# Fitting an antibody to a DUF3764 family protein

The surface this antibody Fv covers spans a helical stretch, nonpolar side chains on neighboring strands, and an adjoining loop. It belongs to a DUF3764 family protein from an Ignavibacteriota bacterium.

Target: MITIVFSHGVKDFTEWKKVYDANAEHRAKAGVNVTGLYQSVDDPNMVTIIGNVPSVEDFNNFNSDPELISEMQKAGVTGIPEVKILNKVE

Starting design: VH: EVQLQQSGPELVKPGASVKISCKTSGYTFTSYIIYWVKQSLGKSLEWIGGNNARTGKTTYKQFFKGKATLTVDKSSSTAYMELRSLTSEDSAVYYCAREMIYLPILFDFWGQGTSVTVSS VL: DIVMTQSQKFMSTSVGDRVSVTCKSSQNIDYNLAWYQQKPGQSPKALIYSASLRPSGVPDHFTGSGSGTDFTLTISNVQSADLAEYFCQQTKSDPRTFGGGTKLEIK

The predicted pose of the binder on its target:
Amino acid sequence: MITIVFSHGVKDFTEWKKVYDANAEHRAKAGVNVTGLYQSVDDPNMVTIIGNVPSVEDFNNFNSDPELISEMQKAGVTGIPEVKILNKVE
Amino acid sequence: EVQLQQSGPELVKPGASVKISCKTSGYTFTSYIIYWVKQSLGKSLEWIGGNNARTGKTTYKQFFKGKATLTVDKSSSTAYMELRSLTSEDSAVYYCAREMIYLPILFDFWGQGTSVTVSS
Amino acid sequence: DIVMTQSQKFMSTSVGDRVSVTCKSSQNIDYNLAWYQQKPGQSPKALIYSASLRPSGVPDHFTGSGSGTDFTLTISNVQSADLAEYFCQQTKSDPRTFGGGTKLEIK
């Protein structure tokens, strides 16, 4: 089990959130467990998702899924994502 | 700010070797793969291979196996490409570029290029 | 190896026009397609990833579209600064491969 911190911009958080919510089953099937969804205090259109996945391979498979990429296009994702892949220590 | 700064131009004779450096700054070196790309005058971009800066693992396009050797130095955040047995067909501009190991979607930052000229 | 083909080597246009640069892959690459801009004398610059997504700082008059084997970069309201060569790249598998490039000239 590893922790992912995934950050990216969105054109409009409200519209992005609709797409995000609609994909909850897709995330669950991939073994992605979101533990928090955050907006930057300085920019509500900069989002950070913190979650757990079983392995780096599971993350790579989820993040390269054509259906997910299609949904990101519809949702108005901007910029290049930043990702941290972490082992939990405590 | 992210920078990939390559070593300067090389003028070399046929049969020689050259080692190009790609010094990186402004980001976590070990989170990226460093790729190398060849561009001959008036031609397209040709992928040479890549070096995972975390693991040291390399991949090469088949044509460049035996021609190119890719290495990384984690302590200096620098990637290297050595080209051996140079011929006039190796004359080109060579770029380094980076891509996130876990998000293989884009070469988002490129070095300025290193011109290699092989002349008799 | 996945072959990327840009059938137009040169395109000529005027400021304010709309142009489309096409790219075709030899096999299905889903959305794993990047576009790069290379201005004369410069290194390539990232323009589009995942067929249609823009990195930060890329103007919205650049739009990417397509999936599977057929991809398009559209430049709306062409600016003089858009004088460049445009390359597609598949990002699905190694070896990563590029299209032959399309040089956009502005009259």

All structures and outcomes here reflect a computer model's view of the interface, not laboratory measurements. Numbering is sequential along each chain. Each candidate is built on, and compared with, the best design so far.

## Light-chain Y31F + L53S

Light-chain Y31 in CDR-L1 touches target P66, I69 and S70, while L53 in CDR-L2 meets target Q73. What do phenylalanine and serine do here?

Result: The candidate is predicted to bind far worse. It cannot be placed reliably, so contacts cannot explain the loss.

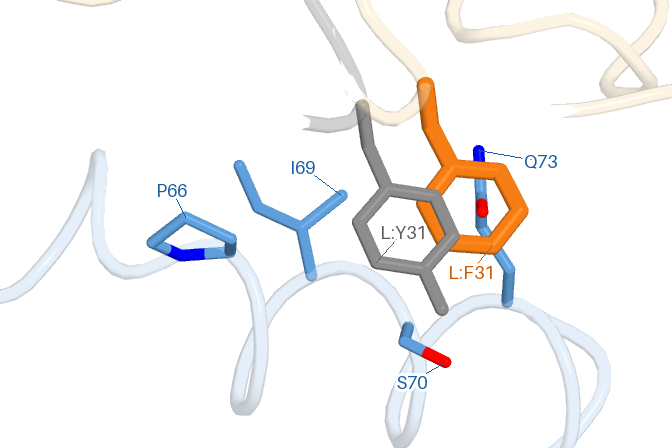
Light-chain Y31F near target P66, I69 and S70, with the old side chain gray, the new one orange and target residues blue. In every panel, a dashed line is a polar contact in that particular model; only those that persist from model to model count as bonds in the text.

## Heavy-chain M100L

Heavy-chain M100 in CDR-H3 only grazes target I80 and P81. How does leucine compare?

Result: It is inferior by the score. Leucine brushes P81 alone, and heavy-chain L103 loses target F59, suggesting that position 100 helps seat the loop.

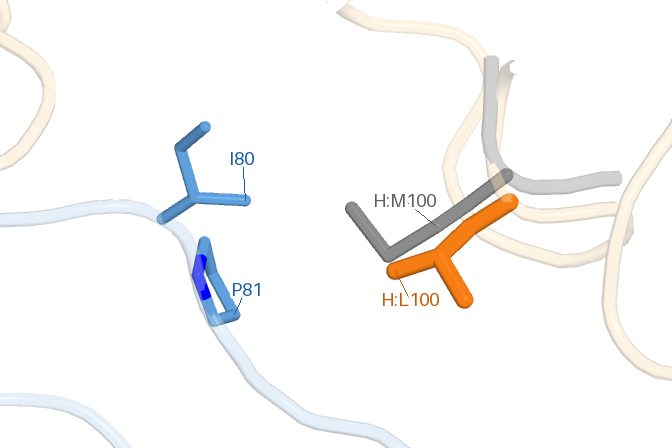
Heavy-chain M100L beside target I80 and P81.

## Heavy-chain Y102N + I105S

In CDR-H3, Y102 rests on target V56 and I85, and I105 skims target I80 and P81. What if both become small and polar?

Result: Predicted binding is far worse, with no dependable placement. Lost nonpolar surface is a plausible cause.

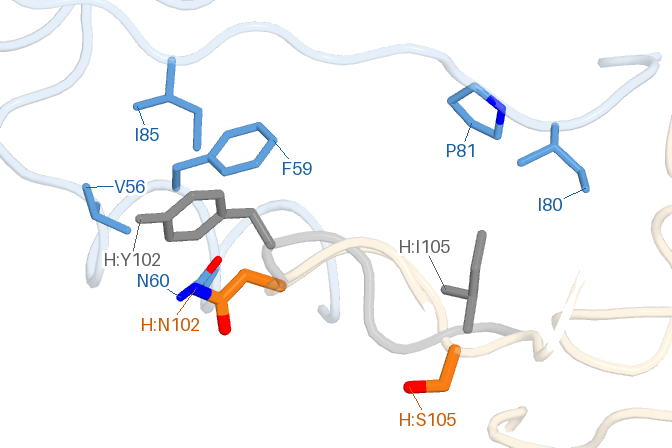
Heavy-chain Y102N + I105S, laid onto the earlier pose, near target V56, I80, P81 and I85.

## Light-chain P55A

Light-chain P55 in CDR-L2 lies against target I80. What happens with alanine?

Result: The replacement is predicted to stabilize the complex and is kept. Alanine still touches I80, light-chain S56 gains a hydrogen bond to that residue's backbone, and light-chain L53 reaches target M72. Removing proline's ring may let the loop settle closer.

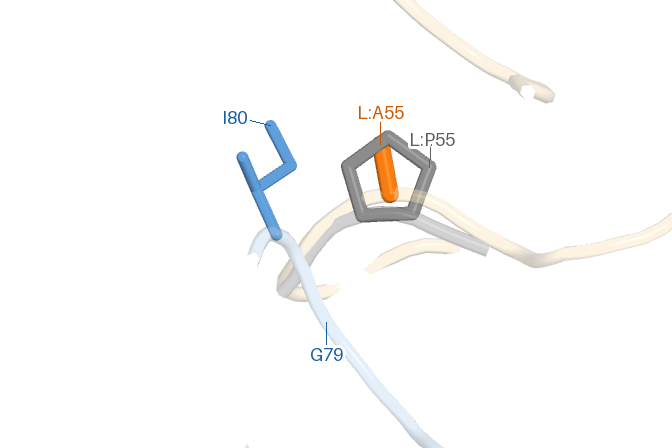
Light-chain P55A beside target G79 and I80.

## Light-chain Y49F + L53M

Light-chain framework residue Y49 covers target G79, I80 and P81 and hydrogen-bonds to the G79 backbone. Light-chain L53 touches target M72 and Q73. How do phenylalanine and methionine fare?

Result: The pair is predicted to bind worse. Methionine trades M72 for target V77. Phenylalanine keeps the packing but lacks the hydroxyl that bonds to G79, and light-chain S56 loses its bond too, which may explain the decline.

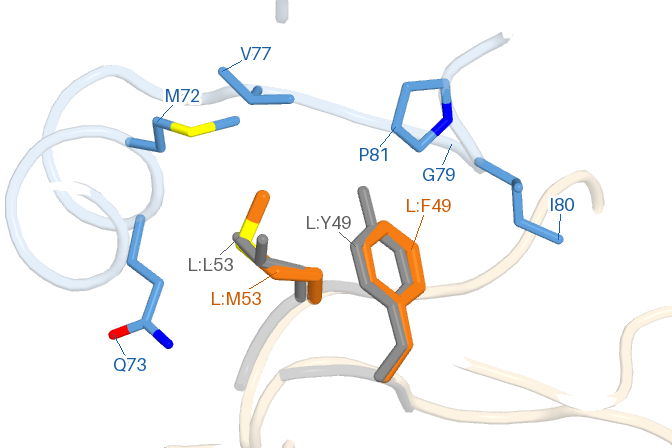
Light-chain Y49F + L53M near target M72, Q73, V77 and G79.

## Light-chain D30I + Y31I

In CDR-L1, D30 touches target P66, and Y31 touches target P66 and I69. What do two isoleucines change?

Result: The candidate is superior by the score, and both carry forward. They preserve those contacts, and I31 adds target S64. Light-chain S50 and L53 reach I69, although light-chain S52 loses target Q73. Compact nonpolar side chains probably suit this helical patch.

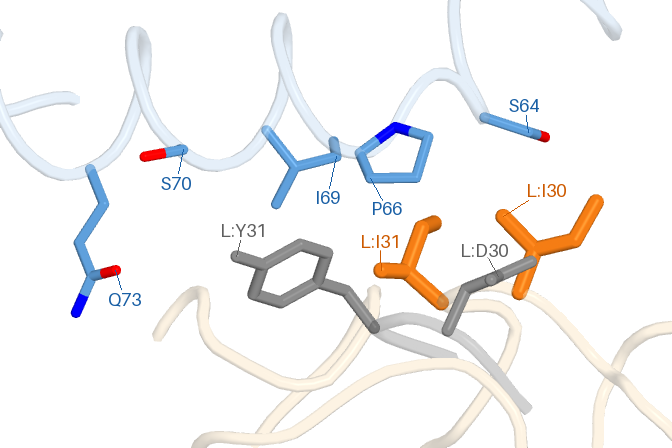
Light-chain D30I + Y31I beside target S64, P66 and I69.

## Heavy-chain I105Y + light-chain S50D

Heavy-chain I105 now rests on target P81, and light-chain S50 on target I69. What follows from tyrosine and aspartate?

Result: They are predicted to destabilize the complex greatly. Both contacts persist and tyrosine hydrogen-bonds to target N63, but heavy-chain L103 loses P81 and light-chain S56 loses its bond. Added bulk, or a charge against nonpolar I69, may be responsible.

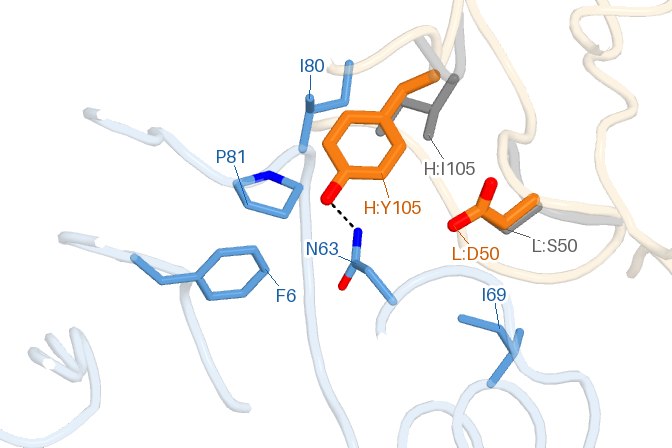
Heavy-chain I105Y + light-chain S50D near target N63, I69 and P81.

## Light-chain I31E + A55P

Light-chain I31 contacts target S64, P66 and I69, while light-chain A55 meets target I80. What if glutamate enters and proline returns?

Result: Predicted binding is much worse. The antibody shifts, glutamate hydrogen-bonds to target S70 instead, and proline makes no lasting contact. Lost packing at both sites likely outweighs the new bond.

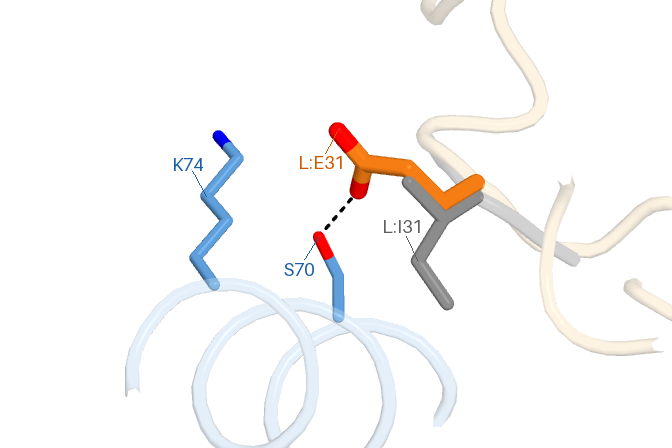
Light-chain I31E near target S70 and K74, with the old binder laid onto the new pose.

## Heavy-chain L103F + light-chain L53M

L103 in CDR-H3 sits against target F59, P81 and V83, and light-chain L53 against target I69, M72 and Q73. How do phenylalanine and methionine compare?

Result: They are inferior by the score. In a shifted pose, phenylalanine meets I69, M72 and P81, and methionine moves to target K11. Either replacement could have unsettled the fit.

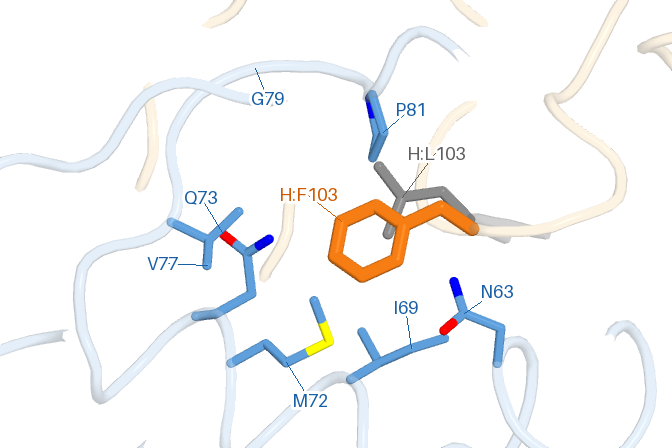
Heavy-chain L103F near target I69, M72 and P81, with the old binder laid onto the new pose.

## Heavy-chain L103Q + light-chain I30Y

Heavy-chain L103 has those same nonpolar neighbors, and light-chain I30 touches target P66. What about glutamine and tyrosine?

Result: The candidate is predicted to bind far worse, and its position is uncertain. A polar amide may suit that cluster poorly, but no contacts confirm this.

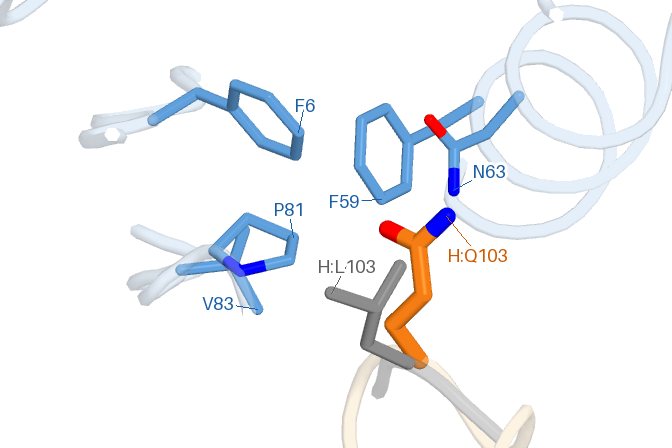
Heavy-chain L103Q, laid onto the earlier pose, near target F59, P81 and V83.

## Heavy-chain L106V + light-chain R54S

L106 in CDR-H3 touches target I80, and R54 in CDR-L2 lies near target K11, also positively charged. What do valine and serine bring?

Result: The pair is predicted to stabilize the complex and is retained. Valine keeps I80, serine's backbone hydrogen-bonds to that of target G79, and light-chain D60 forms a salt bridge with K11. Relief of repulsion is a likely contributor, though neither replacement is tested alone.

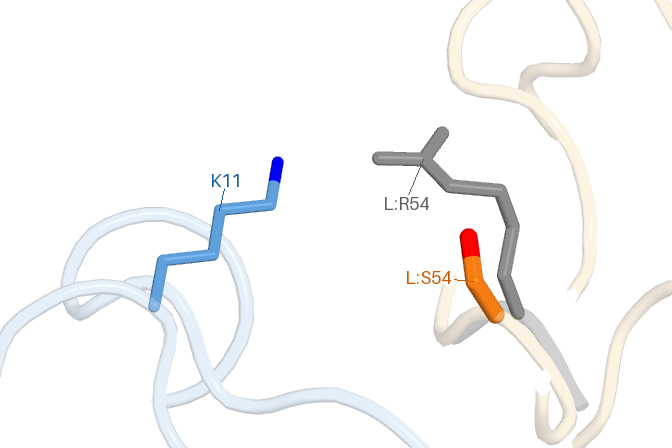
Light-chain R54S beside target K11.

## Light-chain L53Y + S54R

Light-chain L53 contacts target I69, M72 and Q73, and its neighbor S54 bonds to target G79. How do tyrosine and arginine perform?

Result: They are far inferior by the score. Tyrosine adds target V77, while light-chain S50 loses I69. Arginine keeps the backbone bond but again approaches target K11, plausibly restoring repulsion.

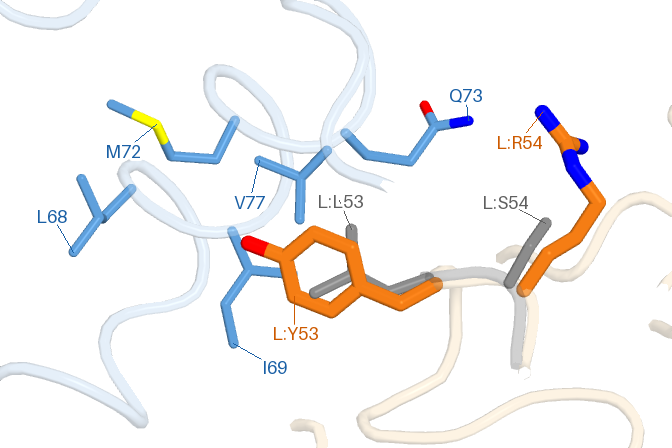
Light-chain L53Y + S54R with target I69, M72, Q73 and V77.

## Light-chain I31M + Y49L

Light-chain I31 covers target S64, P66 and I69, and light-chain Y49 holds target G79 through P81. What happens with methionine and leucine?

Result: Much worse binding is predicted. The pose changes, methionine moves to target S70, Q73 and K74, and leucine retains only I80. Losing tyrosine's ring and hydrogen bond may loosen the hold on the loop.

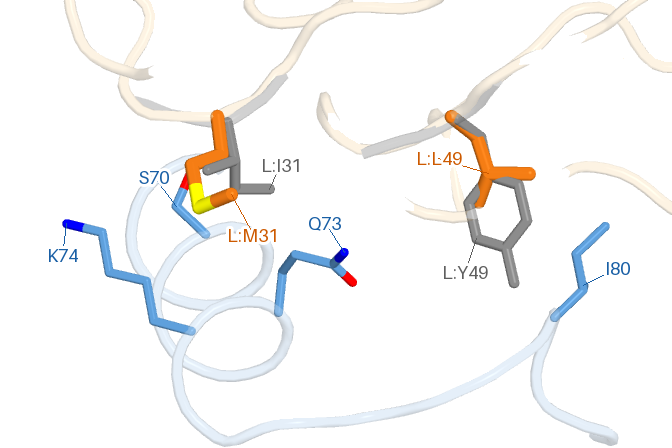
Light-chain I31M + Y49L near target S70, Q73, K74 and I80, with the old binder laid onto the new pose.

## Light-chain Y49F + A55V

Light-chain Y49 and A55 both touch target I80, and Y49 bonds to target G79. What if one loses its hydroxyl and the other grows?

Result: A large destabilization of the complex is predicted. Their packing survives, but the hydrogen bonds from light-chain positions 49 and 56 vanish, as with the earlier Y49F. Packing alone appears insufficient here.

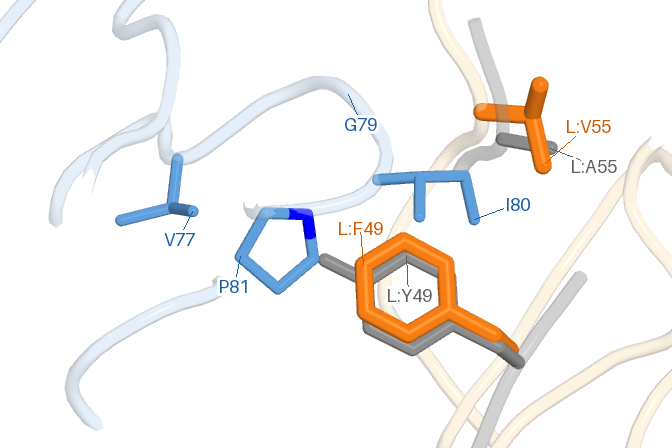
Light-chain Y49F + A55V beside target G79, I80 and P81.

## Heavy-chain L103W + light-chain S54D

Heavy-chain L103 now touches target F59, N63, P81 and V83, and light-chain S54 bonds to target G79. How do tryptophan and aspartate fare?

Result: The candidate is predicted to bind worse. Those contacts remain and tryptophan adds target F6, but the salt bridge between light-chain D60 and target K11 disappears. That loss may outweigh the extra packing.

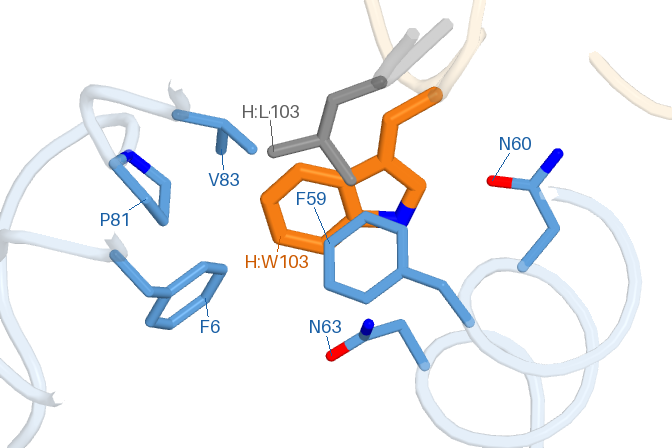
Heavy-chain L103W among target F6, F59, P81 and V83.

## Heavy-chain L103Y + light-chain S52A

Heavy-chain L103 occupies the same site, while S52 in CDR-L2 only brushes target I69 and Q73. What do tyrosine and alanine do?

Result: Better binding is predicted, and both stay. Tyrosine keeps leucine's contacts and adds target F6, while heavy-chain Y102 gains a backbone hydrogen bond to target N60. The backbones of light-chain A52 and G64 bond to Q73. Fuller packing, a closer approach to the helix, or both may account for the gain.

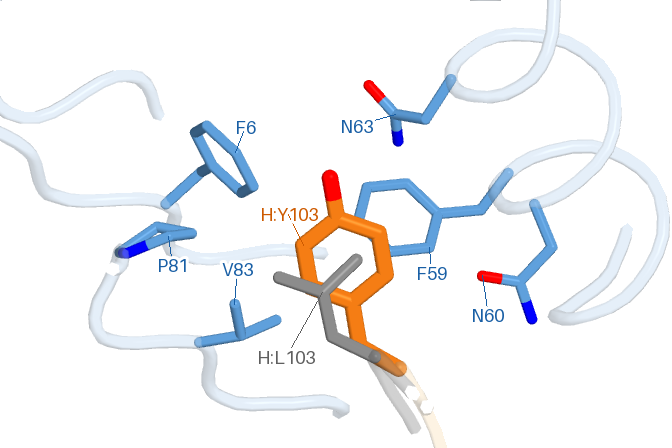
Heavy-chain L103Y among target F6, F59, P81 and V83.

## Heavy-chain I105W

Heavy-chain I105 rests on target P81. How does tryptophan compare?

Result: It is inferior by the score. Tryptophan meets target N60 instead, heavy-chain Y102 loses its bond there, and heavy-chain M100 and Y103 lose target V83. The large ring probably displaces its neighbors.

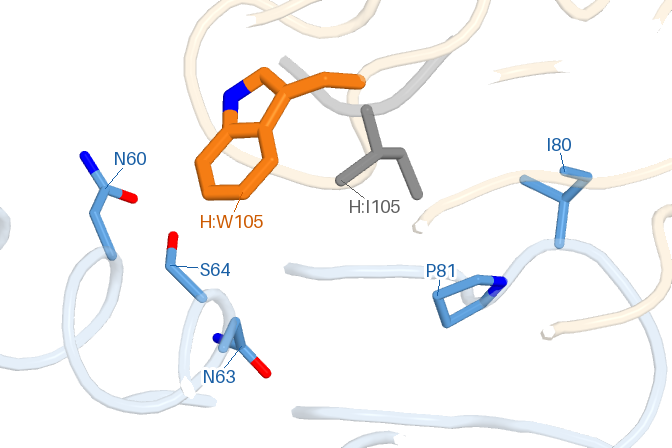
Heavy-chain I105W near target N60, N63 and P81.

## What the predictions favor

The best design overall combines heavy-chain L103Y + L106V with light-chain D30I + Y31I + S52A + R54S + P55A. It is predicted to bind far better than the start.

Final design: VH: EVQLQQSGPELVKPGASVKISCKTSGYTFTSYIIYWVKQSLGKSLEWIGGNNARTGKTTYKQFFKGKATLTVDKSSSTAYMELRSLTSEDSAVYYCAREMIYYPIVFDFWGQGTSVTVSS VL: DIVMTQSQKFMSTSVGDRVSVTCKSSQNIIINLAWYQQKPGQSPKALIYSAALSASGVPDHFTGSGSGTDFTLTISNVQSADLAEYFCQQTKSDPRTFGGGTKLEIK

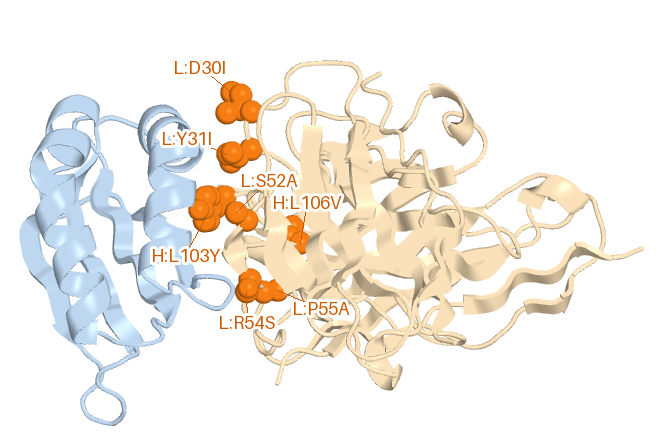
The whole final complex, with the target pale blue, the binder pale orange and changed side chains as orange spheres.

Most replacements come in pairs, so individual preferences are largely inferred. On the heavy chain, the predictions favor tyrosine at 103 against target F6, F59, P81 and V83, supported by M100, Y102, I105 and V106. On the light chain, they favor branched nonpolar residues at 30, 31 and 53 along the target helix around P66 and I69. They also favor light-chain Y49 and S56 bonding to the target loop's backbone, small neutral residues at 52, 54 and 55, and D60 paired with target K11.

They argue against removing the light-chain Y49 hydroxyl or placing charges at light-chain 31, 50 or 54. In CDR-H3, they disfavor bulky rings at 105 and trading the packing side chains for serine or amides.